Researcher: The target is an LTXXQ motif family protein from Tenacibaculum, possibly just one domain of it.

Target sequence: MKFNKMKKHLLLLFCFVFLSSLIKAQDRHKQGRHEKIRAYKVAHITDKLNFSSQEAEKFWPVYNEYNDQMMKLHKEERYKIKKRIDELGGIDKLTEDQAKEILGHITNVETKRNELKSSFFNEVSKFLSYRQILKLEVAEHEFNRKLLRKLRGSKKFKH

Starting minibinder: DDDDDDDKEFDDKMNIYMAKFVIKYKKLKKEHGLKDNEEILNPALVAFQIILRPRKKKNGKPSPKVYEFLFNVFLFFAFFMLKAANDDDDDD

A model of the two together, with the target as the first chain:
Amino acid sequence: MKFNKMKKHLLLLFCFVFLSSLIKAQDRHKQGRHEKIRAYKVAHITDKLNFSSQEAEKFWPVYNEYNDQMMKLHKEERYKIKKRIDELGGIDKLTEDQAKEILGHITNVETKRNELKSSFFNEVSKFLSYRQILKLEVAEHEFNRKLLRKLRGSKKFKH
Amino acid sequence: DDDDDDDKEFDDKMNIYMAKFVIKYKKLKKEHGLKDNEEILNPALVAFQIILRPRKKKNGKPSPKVYEFLFNVFLFFAFFMLKAANDDDDDD
């Protein structure tokens, strides 16, 4: 291991310089926030469910597909609703029939969200116990509460 | 308006690698009797994700050797930082 200490110092310097460069060059307000949230969420769920490597390999593609479908549903329906209202001149310009139609669409979106969640539970139940799925629900709730506190609270001071 | 295919493939692979990173980090922590420090693991995962993110319009499919190399580099860095933090606590 004679030259490994010099290799370690070079690796640490490279990592430090590379990390500093990437963090500063990153769009630190929008894209950097998404990357931080993703990393924190993966770490939190993996830790709380105590995944094996094999479980993680099965879980994350299914969870990501579920999240992608959920985000797509939310974006498409929110954009569609906002665009519809704007085209009609704003909420104060809607007829009662138009408002009722839009409220019906909102309700339908919530039904679709529940269907996606049920489908997700069915898929992960093929390799996770129901107790693990319940732990996942609790872990997601805990993560969302921690995230909300972080967004409300002051920036953390770091050494 | 179908711009998510590259992002999904990247996200799937990256989330699996980050989970494996966490699993190995926890093993090392347990094997060495180290106390956790949340300010070490999360920044290491963020940096790992950033360094492997696809470039502009390319699909960003680094070879398995590149993933393994960077995984080990960042894992040892995170573990080294955790051990250093624990050594300072032990001196107190």

Modeller: Every structure and outcome here is computed, so the rankings reflect predicted interfaces rather than measured affinities.

Researcher: The first round makes the replacement K29A in the binder's first helix. How does it fare?

Modeller: It ranks about level with the start. Neither lysine nor alanine makes steady contact with the target, which suggests this side chain contributes little. The pose shifts, and binder K8 loses its salt bridge to target E65 while binder F77 gains contact with target F18. The start remains the running best.

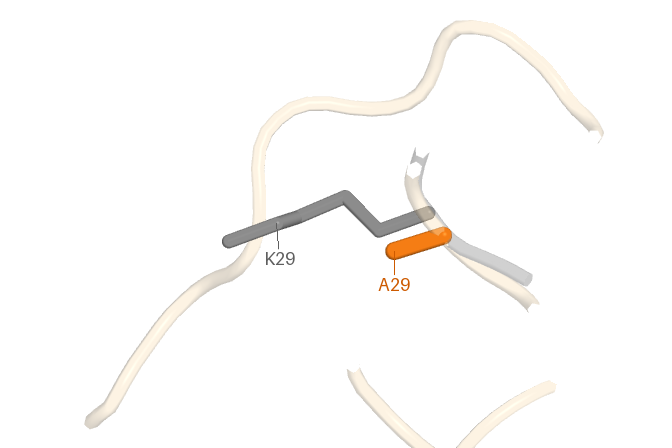
K29A, with the old side chain gray and the new one orange; target residues, blue in these close-ups, are too distant to appear. The close-ups each come from a single predicted structure, whose polar contacts are dashed; the description keeps to bonds found in a majority of the models.

Researcher: What about K20Y and I23Y in the first helix, with I51F in the second?

Modeller: The calculation strongly disfavors the combination. Binder K20 had a salt bridge to target E57, I23 lay against target T46, F51 and S52, and I51 met target L22. The variant cannot be placed reliably. Losing a charge and adding aromatic bulk may spoil the fit, but no single replacement can be blamed.

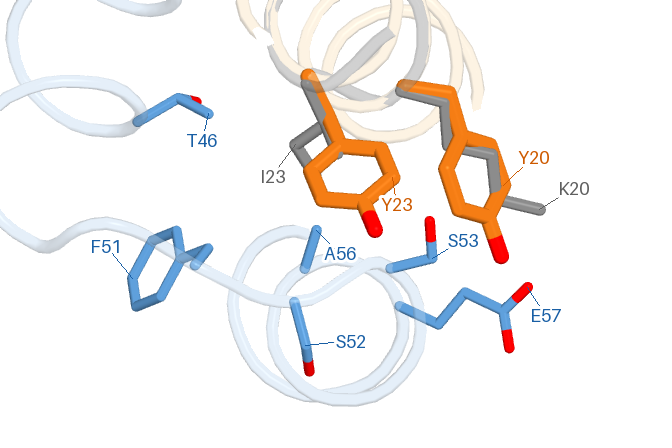
K20Y and I23Y laid onto the earlier pose, near target T46, F51, S52 and E57.

Researcher: And M18Y, also in the first helix?

Modeller: That ranks lower. The methionine lies across target R38, A39 and V42, whereas tyrosine reaches only A39 and V42. The pose moves, and binder Q49 loses hydrogen bonds to target R38 and the E35 backbone. A flexible chain probably follows this surface better than a rigid ring.

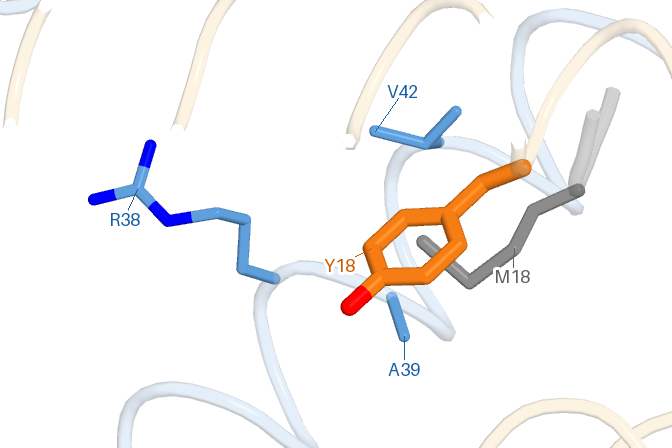
M18Y beside target R38, A39 and V42.

Researcher: What does I16Y do, a little earlier in that helix?

Modeller: It is disfavored. Isoleucine rests against target E57 and P61. Tyrosine keeps E57 but trades P61 for A56, and binder K20 loses its salt bridge to E57. The larger ring may be disturbing its neighbor's charge pairing.

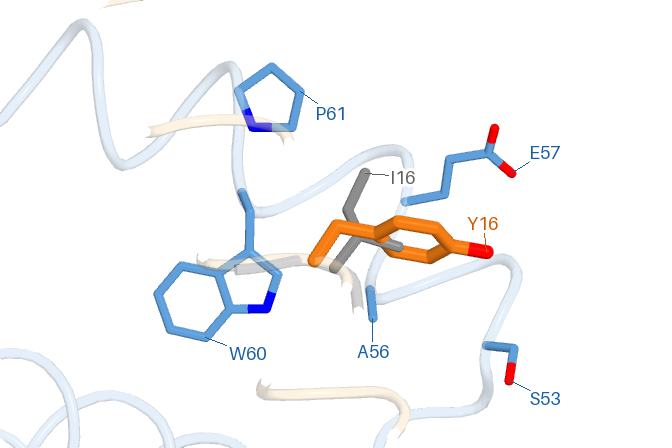
I16Y among target A56, E57, W60 and P61.

Researcher: Suppose the same position takes asparagine, I16N?

Modeller: This too ranks below the running best. Where isoleucine covered target E57 and P61, the asparagine variant has no dependable pose to inspect. Taken with the tyrosine, it suggests that this spot prefers a moderately sized, nonpolar side chain.

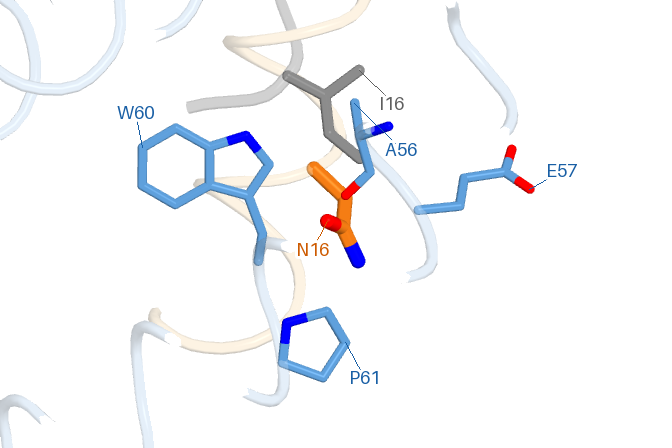
I16N near target E57, W60 and P61.

Researcher: The next round combines P43Q and V46I in the second helix with R53K in the following loop. What happens?

Modeller: The calculation favors it, and it becomes the running best. Binder I46 keeps the valine's contact with target K36 and extends to E35. K53 preserves the arginine's salt bridge to target E35, while position 43 has no steady contact before or after. Elsewhere, binder K26 loses hydrogen bonds to target N50 and the D47 backbone. The longer isoleucine may help, as may removing a proline from a helix, but their effects cannot be separated.

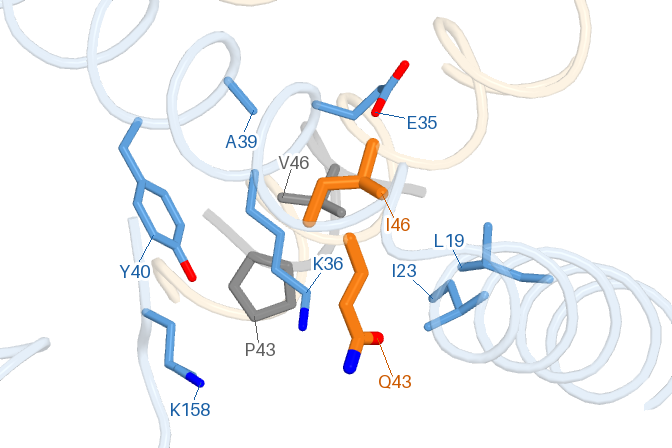
V46I and P43Q, with target I23, E35, K36 and Y40 among the residues drawn.

Researcher: On that design, how does D11Y in the first helix compare?

Modeller: It ranks lower. Binder D11 forms a salt bridge with target R38. Tyrosine can lie against the arginine but offers no negative charge. New contacts elsewhere, with target I23 and L12, do not make up the difference, so the charge pair seems to matter.

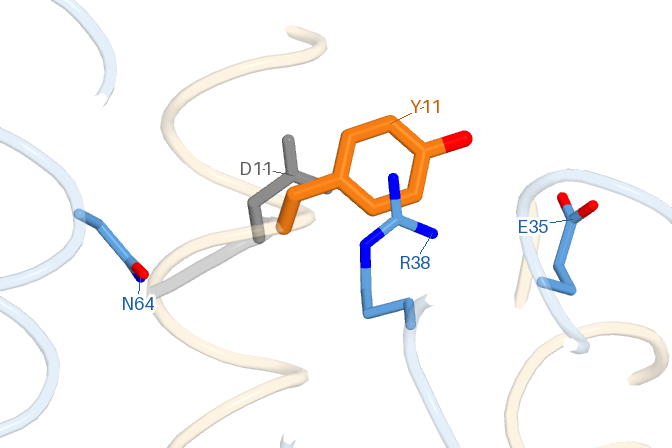
D11Y with target E35, R38 and N64.

Researcher: And its neighbor, with D12Q?

Modeller: Glutamine is disfavored there. The aspartate sits against target P61 and hydrogen bonds to N64, while glutamine only grazes N64. It can form hydrogen bonds in principle, so its extra length or missing charge probably suits this spot poorly.

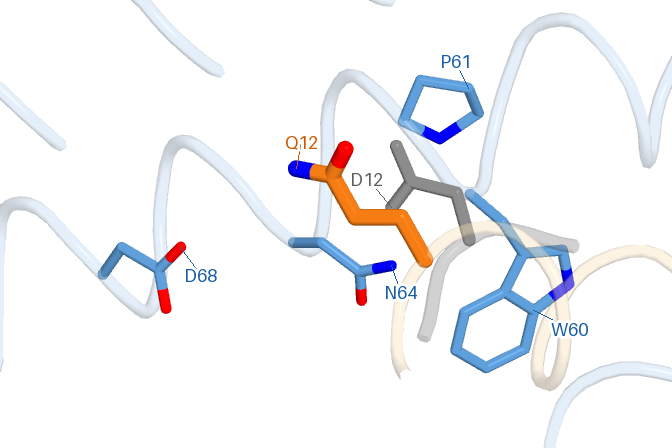
D12Q near target P61, N64 and D68.

Researcher: What comes of A19V in the first helix, together with F77Y and F80L in the third?

Modeller: The design ranks far lower. In the running best, binder A19 touches target T46, F77 meets target C15 and L19, and F80 meets target L12. No trustworthy pose emerges for the variant. Valine might crowd a tight site, or the tyrosine hydroxyl might suit a greasy surface badly, but this round does not isolate a cause.

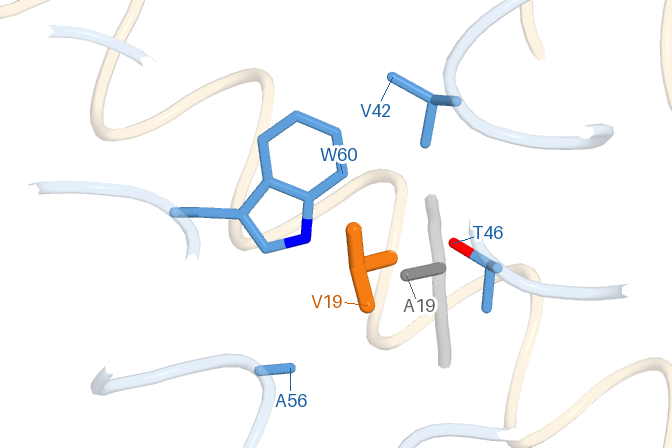
A19V beside target V42, T46, A56 and W60.

Researcher: How about F77I alone?

Modeller: It ranks higher and is carried forward as the running best. Isoleucine keeps the contacts with target C15 and L19 and adds F18. Binder Q43, I46 and I50 also come against target I23. A smaller, still hydrophobic side chain may let the binder settle more closely onto the target's first helix.

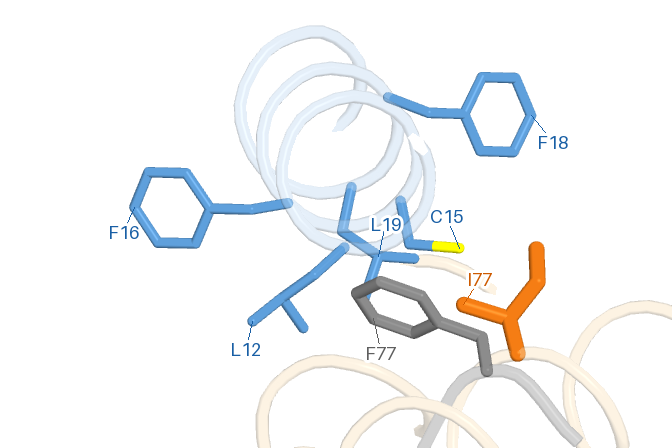
F77I against target C15, F18 and L19.

Researcher: One helical turn away, what does F74L give?

Modeller: The calculation disfavors it. Binder F74 spans target F18, L19 and L22, but leucine just brushes L19. Binder I77 loses its contact with L19 as well. The ring's breadth appears necessary here, so trimming a phenylalanine depends on what it covers.

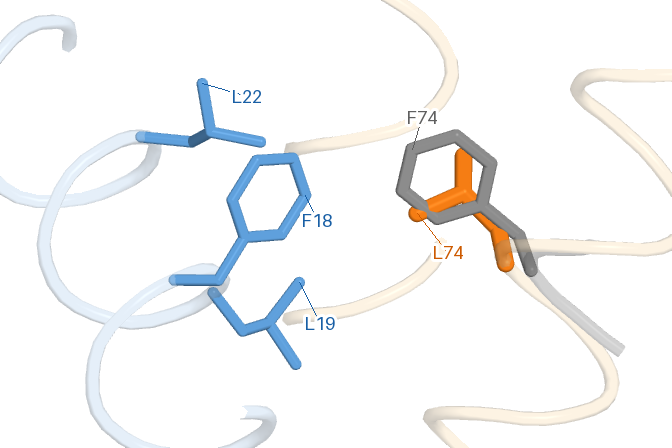
F74L facing target F18, L19 and L22.

Researcher: Back in the first helix, what about A19S?

Modeller: Serine is favored, giving a new running best. Alanine simply rested against target T46 and W60. Serine stays against W60 and hydrogen bonds to both residues, and binder I16 gains contact with W60. The hydroxyl seems to find polar partners while adding very little bulk.

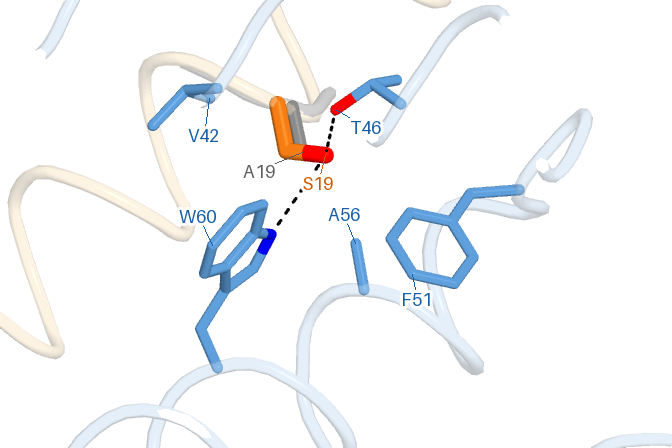
A19S with target T46, F51 and W60.

Researcher: Another round brings N15Q and K20I in the first helix and Q43W in the second. Where does that land?

Modeller: It ranks far below the running best. Binder Q15 retains the asparagine's contacts with target V42 and W60 and its hydrogen bond to N64, and adds R38. I20 still touches target S53 but gives up the salt bridge to E57. W43 reaches target F16, where glutamine had skimmed I23. Meanwhile, the binder's third helix loses contacts with target L12, C15 and L22. Both the lost charge pair and the loosened packing are plausible causes.

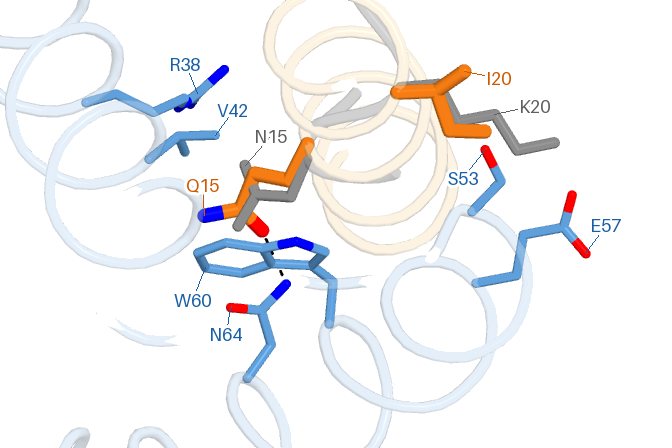
N15Q and K20I near target R38, V42, S53, E57, W60 and N64.

Researcher: What is the effect of V73F in the third helix?

Modeller: The ranking is essentially unchanged, and the running best keeps valine. Phenylalanine reaches target F18, where valine had no steady contact. The contacts do not explain why that brings no gain.

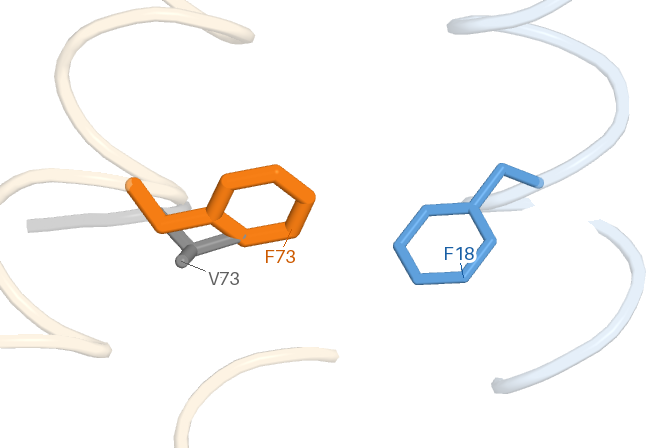
V73F beside target F18.

Researcher: And S19F and I23S in the first helix, with M81Y in the third?

Modeller: That set is heavily disfavored. Binder F19 touches target T46, F51, A56 and W60 but sacrifices the serine's hydrogen bonds. S23 hardly reaches target T46, where isoleucine also covered F51 and S52. Y81 trades the methionine's packing on target L12 and C15 for L13, keeps F16, and hydrogen bonds to the backbone of L12 and L13. Binder K20 also stops lying against target S53 and E57. The ring at 19 may wedge the helices apart, though the replacements share the outcome.

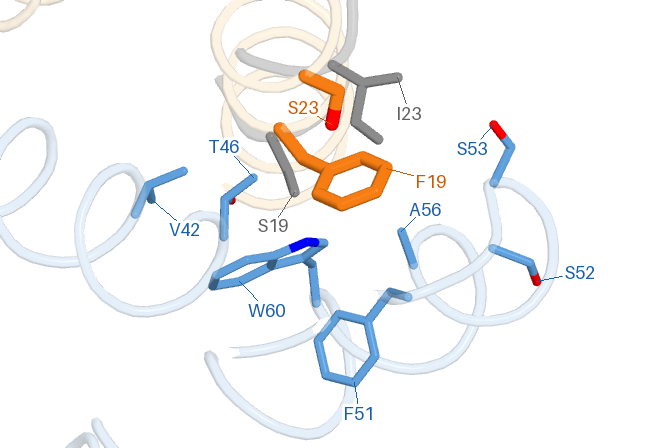
S19F and I23S among target T46, F51, S52, A56 and W60.

Researcher: Which design is best overall?

Modeller: The one carrying A19S, P43Q, V46I, R53K and F77I. It ranks far higher than the start, and its interface is predicted with confidence.

Final sequence: DDDDDDDKEFDDKMNIYMSKFVIKYKKLKKEHGLKDNEEILNQALIAFQIILKPRKKKNGKPSPKVYEFLFNVFLFIAFFMLKAANDDDDDD

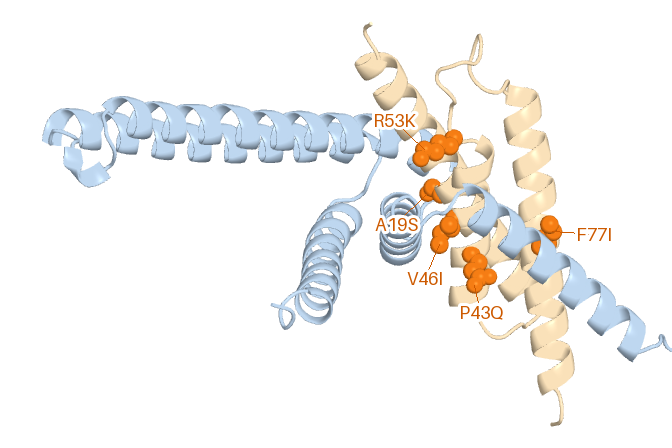
The final complex, with the target pale blue, the binder pale orange and side chains that differ from the start as orange spheres.

Researcher: So what does this target want from a binder?

Modeller: The predictions favor a close fit to two surfaces. The binder's first helix lies along the target face running from R38 to E65. It does best with a small hydrogen-bonding serine at 19 for target T46 and W60, a compact hydrophobe at 16 for P61, and flexible methionine at 18 across R38, A39 and V42. Aspartates are preferred at 11, for target R38, and at 12, for N64. Binder K20 pairing with target E57 and I23 against target F51 also look worth keeping, though they were only changed in combinations.

The second surface is the target's hydrophobic stretch from L11 to I23. There the calculation favors a broad aromatic ring at binder 74 and isoleucine at 77, with I50, I51, F80 and M81 completing the modelled packing. Between the two surfaces, binder I46 rests on target K36, and Q49 and K53 engage target E35.

The predictions argue against tyrosine at binder 11, 16 or 18, asparagine at 16, glutamine at 12 and shrinking 74 to leucine. Extra bulk is no reliable gain on this target, even when it makes a new contact.